# Side-chain chemistry at an antibody interface with a DUF2442 protein

The site on this DUF2442 domain-containing protein from Chloroflexota poses a mixed chemical problem. Hydrophobic residues near the N-terminus adjoin acidic loops and a helix bearing basic side chains, so an antibody Fv must cover nonpolar surface while accommodating charges of both signs.

Target sequence: MAIFIDPVAVEPRNGYRIWVRYEDGVEGELDLSHLAGEGVFKAWDDRAFFEGVHINEEGGCVSWGCPPGSDMELDVAPDTGYARLLGITRERISAMSDEDEFFAAVEQAQRARKLAVNA

Starting Fv: VH: QVQLQESGPGLVKPSQTLSLTCSFSGFSYIKGRVSIGWIRQPSGKGLEWLAHIELDDDKSYNPSLKSRLTISKDTSKNQVSLKITSVTAADTAVYFCARLFSNLKVFSSWGQGTLVTVSS VL: DIQMTQSTSSLSASVGDRVTITCRASQSINNDLNWYQQKPGKAVKLLIYWAKLLASGVPSRFSGSGSGTDYTLTISSLQQEDFATYFCQQSDELPWTFGQGTKLEIK

In silico complex, binder last:
């Protein structure tokens, strides 16, 4: 049974990287450069805007707020960030079209993490 | 941050049904997708797991109270309810709800608790 | 049912002390052991899960250890805010069960 675990802290890093910590203590850096310059993520061309990244506590996600001239918030899905910090590659995640496949991979990665901690 | 708050009747007479509600907010990217458990603590005593309800509405009950317990979720109201039938003085306790991380099998965030007293 | 035993119900210590709280399960629980902190009038706080992992925001002076049936919570240098009651809980099999608690008091 998969569980949503929310991000609780975020900090900008050089380039298009962020550091994120989740409720269960999983933390690390995520490279978001694959999104940079694409569509709504062109807003990241403004470095000050990118560095304004924060936790949107109402929505439980990583957010930059509304880009200038837009009334739509720019955010990223927290569950894919969590999976990537557990070592599930971005390429593998994007190849998954089935929600159940995604949650099974996360559960497997969490079990592997438990075994590693207890070894 | 996840916020949970219990509400209950405070005082219940023996043989009645105790109804508790856990209201939650400020959590989960997908609103209403939460696993919630109920734990109670009699005065000066230890903690007792009662029940939990998972994201897919799968339910688990403590077998010592199983026939008396009903857990349910109202996603539209962000609430989980627990009913305990045929209460006695032994059901007097502080009742907590808590968010369950099902894959980790741990209660991550707890409410402050609500006291329920069963008395004539 | 798995019984969880915290052999010490009350423990006195001073700020700066190293404190160890123990928990024993009636059978092996495969490190499915959680530690919680309870203070009067406040929500219960998760400290440690899977016997050894700190929850987010928990100070590094807290640590967990053990395996099989025997588990410990250690506070390396006790702070004023650490005076509370500590519970272990097994989640290896239902019904999930708690230890009776260890109250840590100012000496």
């Amino acid at each position: 049974m998969a569980i949503f675990i929310d991000p609780v802290a975020v900090e900008p890093r050089n380039g298009y990287r962020i550091w994120v910590r989740y409720e269960d203590g999983v933390e690390g850096e995520l490279d978001l450069s694959h999104l940079a310059g694409e569509g709504v993520f062109k807003a990241w061309d403004d470095r000050a805007f990118f560095e304004g990244v924060h936790i949107n506590e109402e929505g439980g996600c990583v957010s930059w707020g509304c880009p200038p001239g837009s009334d739509m918030e720019l955010d990223v899905a927290p569950d894919t960030g969590y999976a990537r910090l557990l070592g599930i590659t971005r390429e593998r995640i994007s190849a998954m079209s089935d929600e159940d496949e995604f949650f099974a991979a996360v559960e497997q990665a969490q079990r592997a993490r438990k075994l590693a901690v207890n070894a | 941050q996840v916020q949970l708050q219990e509400s209950g009747p405070g005082l219940v007479k023996p043989s009645q049904t105790l109804s508790l509600t856990c209201s939650f907010s400020g959590f989960s990217y997908i609103k209403g997708r939460v696993s919630i458990g109920w734990i109670r603590q009699p005065s000066g005593k230890g903690l007792e797991w009662l029940a939990h309800i998972e994201l897919d509405d799968d339910k688990s009950y403590n077998p010592s109270l199983k026939s008396r317990l009903t857990i349910s979720k109202d996603t539209s109201k962000n609430q989980v309810s627990l009913k305990i039938t045929s209460v006695t003085a032994a059901d007097t306790a502080v009742y907590f709800c808590a968010r369950l991380f099902s894959n980790l099998k741990v209660f991550s965030s707890w409410g402050q608790g609500t006291l329920v007293t069963v008395s004539s | 049912d798995i019984q969880m035993t915290q052999s010490t119900s009350s423990l006195s210590a001073s700020v700066g002390d190293r404190v160890t709280i123990t928990c024993r399960a009636s059978q092996s629980i495969n490190n499915d052991l959680n530690w919680y902190q309870q203070k009067p009038g406040k929500a219960v706080k998760l400290l440690i899960y899977w016997a050894k992992l700190l929850a987010s925001g928990v100070p590094s002076r807290f640590s967990g250890s053990g395996s099989g049936t025997d588990y410990t919570l250690t506070i390396s240098s006790l702070q004023q805010e650490d005076f509370a009651t500590y519970f272990c809980q097994q989640s290896d099999e239902l019904p999930w069960t708690f230890g009776q608690g260890t109250k840590l008091e100012i000496k």

All structures and binding changes described here are computational predictions, not experimental observations. Residues are numbered sequentially along each chain, not by an antibody convention.

## Heavy-chain and light-chain loops

In the first round, predicted binding by the heavy-chain S102->Y variant falls far behind that of the starting design. This CDR-H3 serine has no stable target contact, and the tyrosine variant cannot be placed reliably. Lost contacts therefore offer no explanation, although the ring may simply lack room.

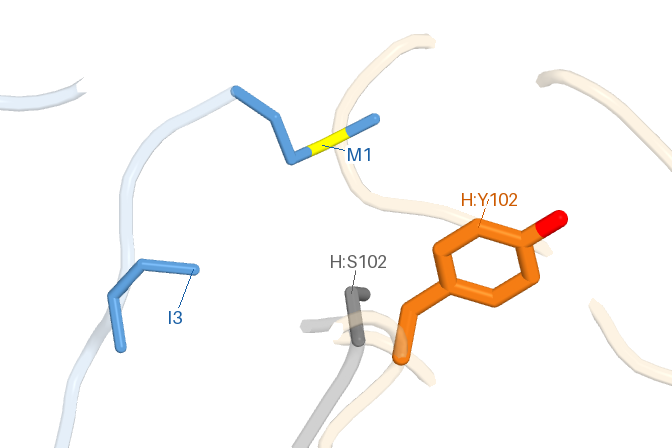
Heavy-chain S102->Y beside target M1 and I3, with the old side chain gray, the new one orange and target residues blue. In every panel, a dashed line is a polar contact in that particular model; the discussion ignores those that don't recur across predictions.

With heavy-chain Y29->N, the Fv is expected to bind far more loosely than the start. The CDR-H1 tyrosine rests against target C61 and P78, whereas asparagine yields no dependable complex. A short polar amide plausibly cannot cover this nonpolar patch.

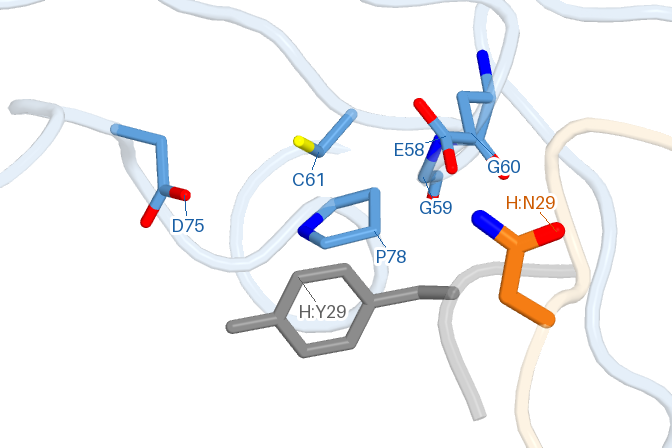
Heavy-chain Y29->N near target G59, G60, C61 and P78.

Computed affinity after light-chain W50->Q stands far below that of the start. In CDR-L2, the indole lies along target helix residues Q110, R113 and K114; with glutamine, the binding geometry is uncertain. These long target side chains probably offer a bed of methylene groups that suits a broad ring.

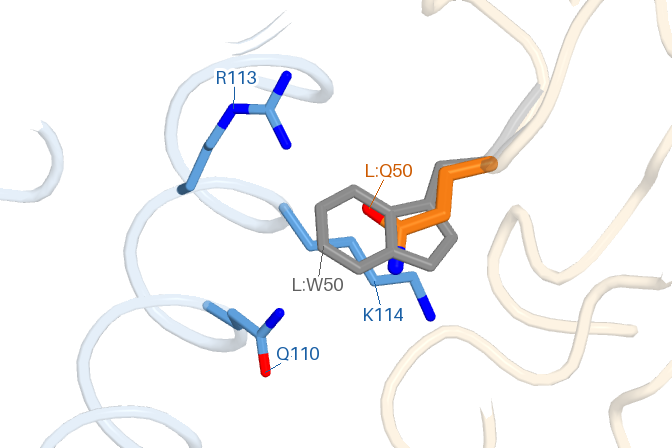
Light-chain W50->Q with target Q110, R113 and K114.

The next mutation, heavy-chain Y29->R, leaves predicted binding essentially unchanged. Arginine loses target C61 but retains P78, forms salt bridges with D6 and D79, and hydrogen-bonds to the G60 backbone. Heavy-chain S28 also gains a hydrogen bond to the target E58 backbone, and heavy-chain N103 meets target I3. The cost of desolvating charges may offset these gains, and the start remains the best design so far.

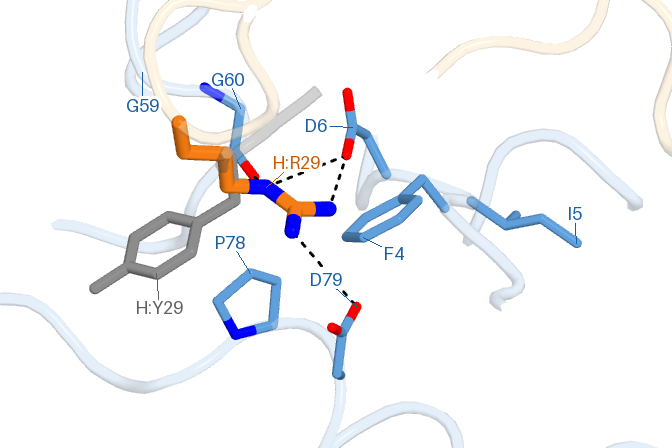
Heavy-chain Y29->R among target D6, G60, P78 and D79.

Modelled binding by the heavy-chain L55->Y variant surpasses that of the start. The CDR-H2 leucine contacts target F4, whereas tyrosine lies against M1 and A2 and hydrogen-bonds to the M1 backbone. Heavy-chain F27 additionally meets target G60. A longer side chain with a polar tip appears to suit the target's N-terminus, and this variant becomes the best design so far.

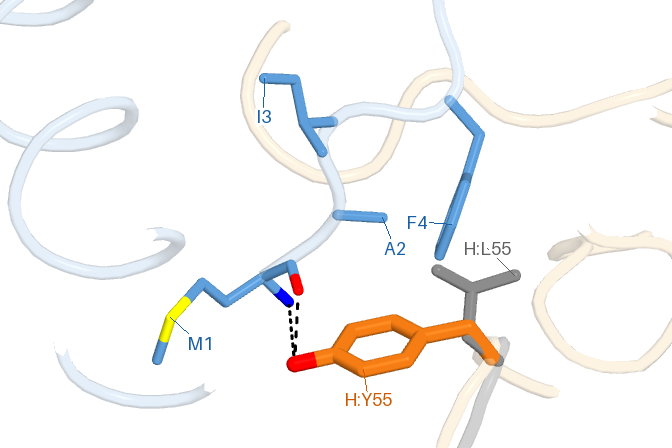
Heavy-chain L55->Y beside target M1, A2, I3 and F4.

With light-chain D32->Y added, the Fv is predicted to bind far more weakly than the best design so far. The CDR-L1 aspartate forms a salt bridge with target K114, and the variant has no well-defined bound arrangement. Loss of the charge, added bulk or both could be responsible.

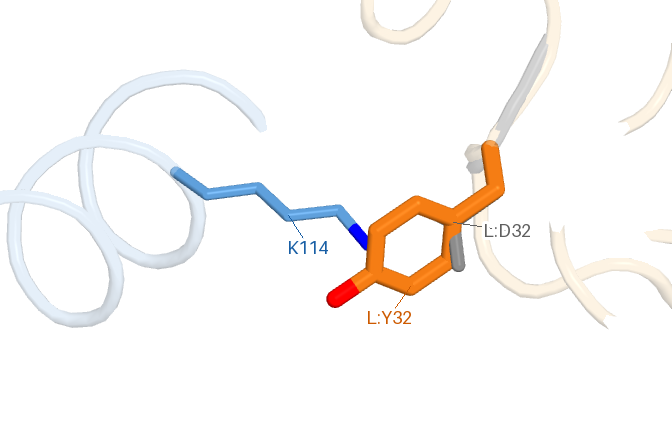
Light-chain D32->Y with target K114.

## CDR-H1 and CDR-L2 along the target surface

Predicted affinity after heavy-chain F27->Y is about level with that of the best design so far. Phenylalanine contacts target D6, P7, I55 and G60, while tyrosine sits against G59 and makes a main-chain hydrogen bond with the E58 backbone. The two arrangements seem comparable in value, and phenylalanine is retained.

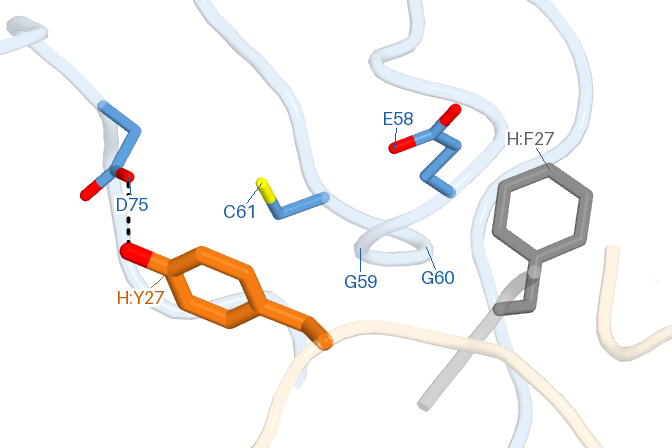
Heavy-chain F27->Y near target E58, G59 and G60.

The following round, heavy-chain Y29->V, weakens computed binding relative to the best design so far. Neither residue holds a persistent target contact in this comparison, so the contacts do not explain the loss. A short, β-branched side chain might alter the loop's preferred shape.

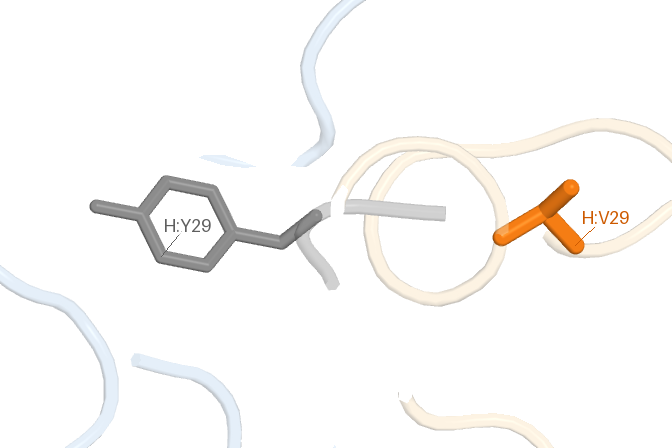
Heavy-chain Y29->V, with no target residue near enough to be drawn.

Predicted binding by the light-chain A55->M variant exceeds that of the best design so far. The CDR-L2 alanine only grazes target E23, whereas methionine settles against it, presumably covering the glutamate's aliphatic stem. Although heavy-chain F27 loses its contact with target G60, the mutation is carried forward alongside heavy-chain L55->Y.

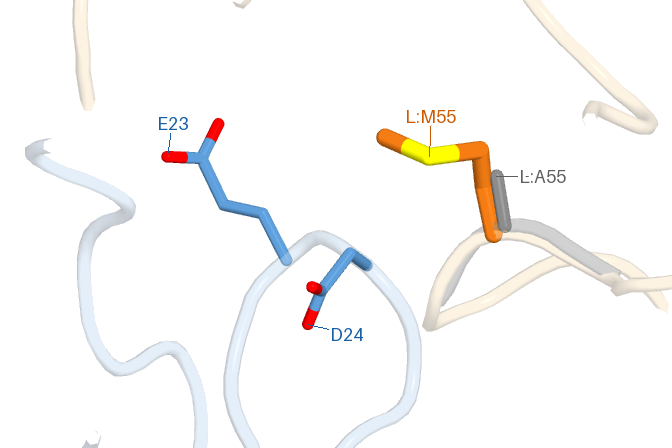
Light-chain A55->M beside target E23 and D24.

With heavy-chain Y29->K, the Fv is expected to bind much like the best design so far. Here tyrosine contacts target A77 and P78 and shares a backbone hydrogen bond with G59; lysine only leans on G59. Tyrosine stays. Across the variants at this position, length appears more important than aromaticity, since arginine and lysine are tolerated while asparagine and valine are not.

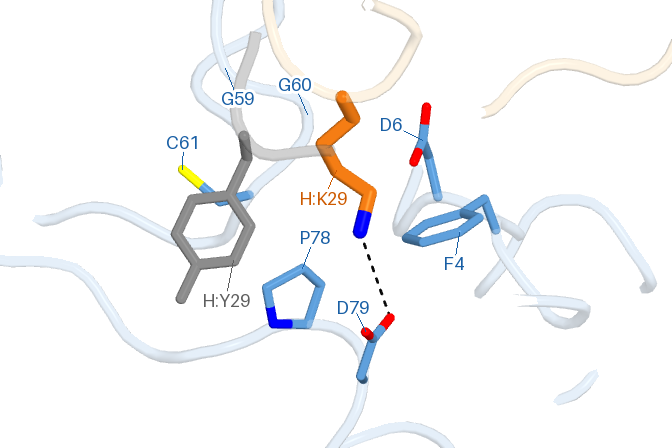
Heavy-chain Y29->K among target D6, G59, C61 and P78.

Computed affinity after heavy-chain V34->Y roughly matches that of the best design so far. The CDR-H1 valine makes no lasting target contact, and tyrosine merely brushes target F4, while heavy-chain I30 loses its contact with that ring. The exchange apparently brings no net benefit and is not kept.

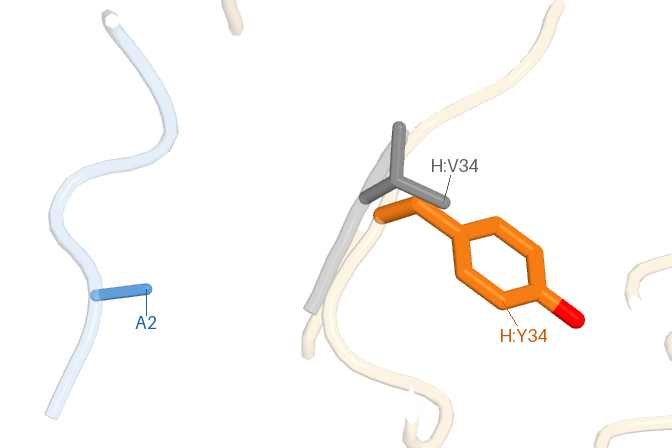
Heavy-chain V34->Y with target A2.

Light-chain L53->I makes little difference to predicted binding. Both isomers rest against target V117, suggesting that this hydrophobic CDR-L2 contact is insensitive to where the side chain branches. The best design so far keeps leucine.

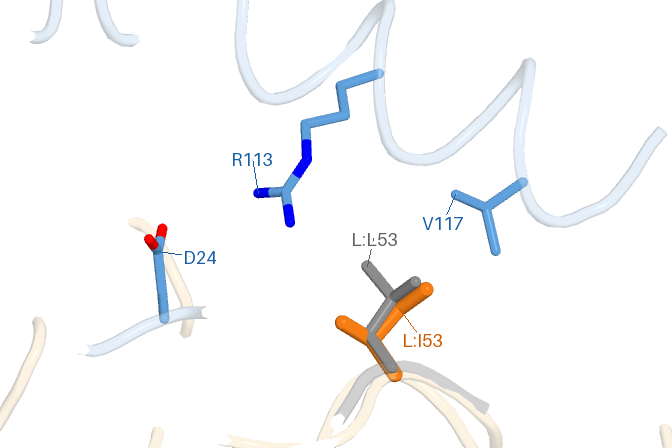
Light-chain L53->I near target D24, R113 and V117.

## Around the target's N-terminal segment and acidic turn

Modelled binding by the heavy-chain L104->F variant trails that of the best design so far by a wide margin. The CDR-H3 leucine nestles against target I5, but phenylalanine gives no trustworthy placement. Because both are hydrophobic, the likely difficulty is fitting a larger, rigid ring.

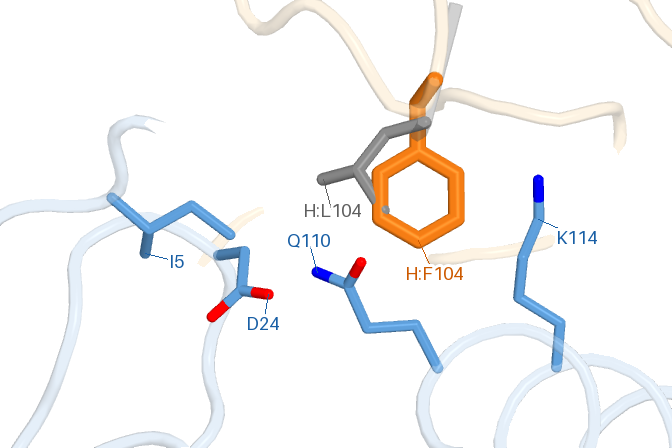
Heavy-chain L104->F among target I5, D24, Q110 and K114.

With heavy-chain F101->G, the Fv is predicted to bind far more loosely than the best design so far. Phenylalanine spans target I5 and E23, and the glycine variant's position on the target is unresolved. Glycine removes that packing surface and may also make CDR-H3 more flexible.

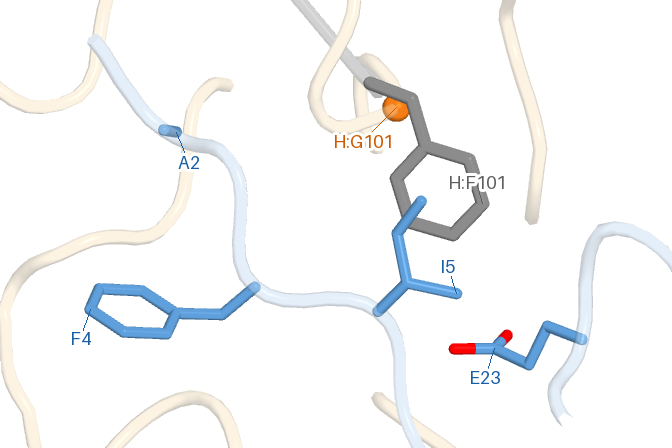
Heavy-chain F101->G with target A2, F4, I5 and E23.

Computed affinity after heavy-chain I30->Y rises above that of the best design so far. The CDR-H1 isoleucine contacts target F4. Tyrosine preserves that contact, reaches target P78, and hydrogen-bonds to D6 and the I5 backbone. Heavy-chain Y29 also gains target C61, and heavy-chain Y55 gains target F103. A hydroxyl-bearing ring seems well matched to nonpolar surface bordered by polar groups, and the mutation is carried forward.

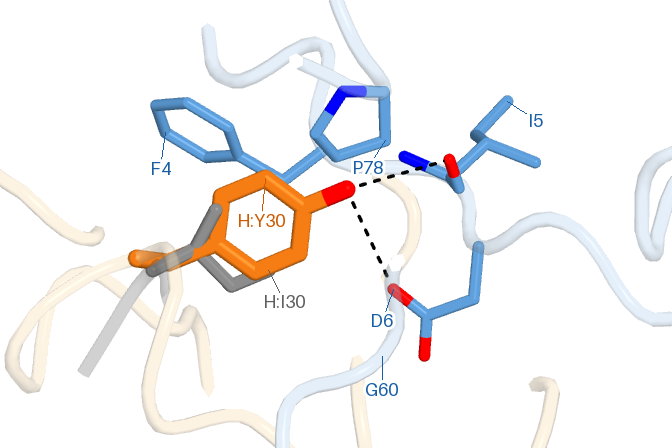
Heavy-chain I30->Y among target F4, I5, D6 and P78.

The framework mutation light-chain Y49->R greatly weakens predicted binding relative to the best design so far. Tyrosine lies against target D24 and hydrogen-bonds to its backbone and to target R113. Arginine still touches D24 and forms a salt bridge with it, but loses both hydrogen bonds and brings a positive charge close to R113.

Elsewhere, light-chain W50 and K52 gain contacts with target N118, as does light-chain M55 with target D24. However, heavy-chain Y30 loses its hydrogen bond to target D6, and heavy-chain Y55 parts from target A2 and F103. Repulsion and these losses probably outweigh the gains, and tyrosine is retained.

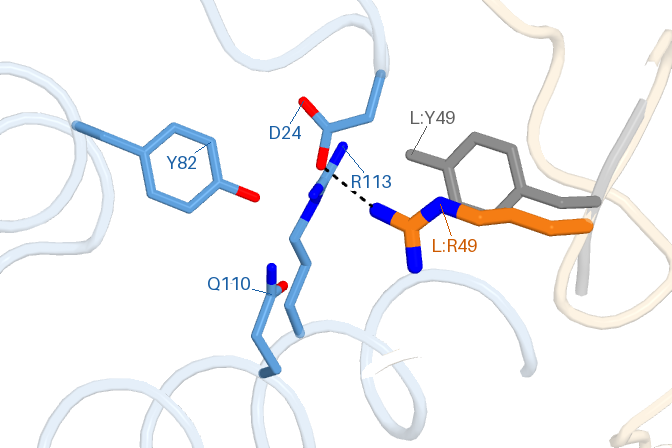
Light-chain Y49->R with target D24, Y82, Q110 and R113.

## The assembled interface

The best design overall combines heavy-chain I30->Y/L55->Y with light-chain A55->M. It is predicted to bind far better than the start, and its interface is modelled with confidence.

Final Fv: VH: QVQLQESGPGLVKPSQTLSLTCSFSGFSYYKGRVSIGWIRQPSGKGLEWLAHIEYDDDKSYNPSLKSRLTISKDTSKNQVSLKITSVTAADTAVYFCARLFSNLKVFSSWGQGTLVTVSS VL: DIQMTQSTSSLSASVGDRVTITCRASQSINNDLNWYQQKPGKAVKLLIYWAKLLMSGVPSRFSGSGSGTDYTLTISSLQQEDFATYFCQQSDELPWTFGQGTKLEIK

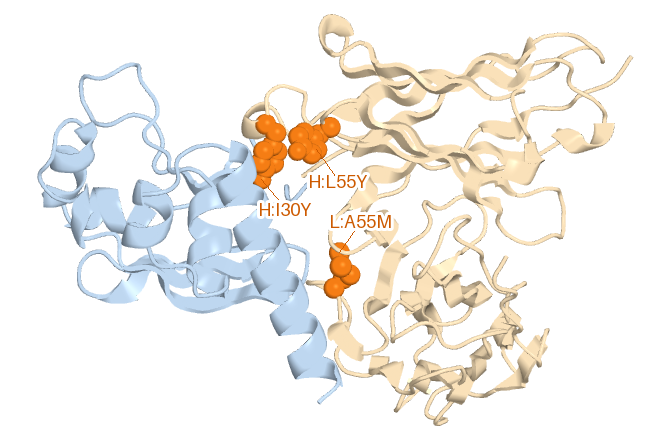
The final complex, with the target pale blue, the binder pale orange and side chains that differ from the start as orange spheres.

Around the target's N-terminal segment, the predictions favor aromatic coverage supported by polar bonds. Heavy-chain Y30 and Y55 both engage target F4, while heavy-chain F101 and the aliphatic L104 cover target I5. Heavy-chain R33 pairs with target E99, and heavy-chain R99 with target D6 and E23, although neither arginine is tested by mutation. Along the target helix and acidic turn, the favored light-chain residues are a broad ring at W50, a carboxylate at D32, a neutral hydrogen-bonding ring at Y49 and an extended nonpolar side chain at M55.

The computed interface tolerates long side chains at heavy-chain position 29, tyrosine at heavy-chain positions 27 and 34, and isoleucine at light-chain position 53. It disfavors short residues at heavy-chain position 29, bulky rings at heavy-chain positions 102 and 104, removal of the heavy-chain F101 or light-chain W50 ring, replacement of the acid facing target K114 with a ring, and positive charge beside target R113.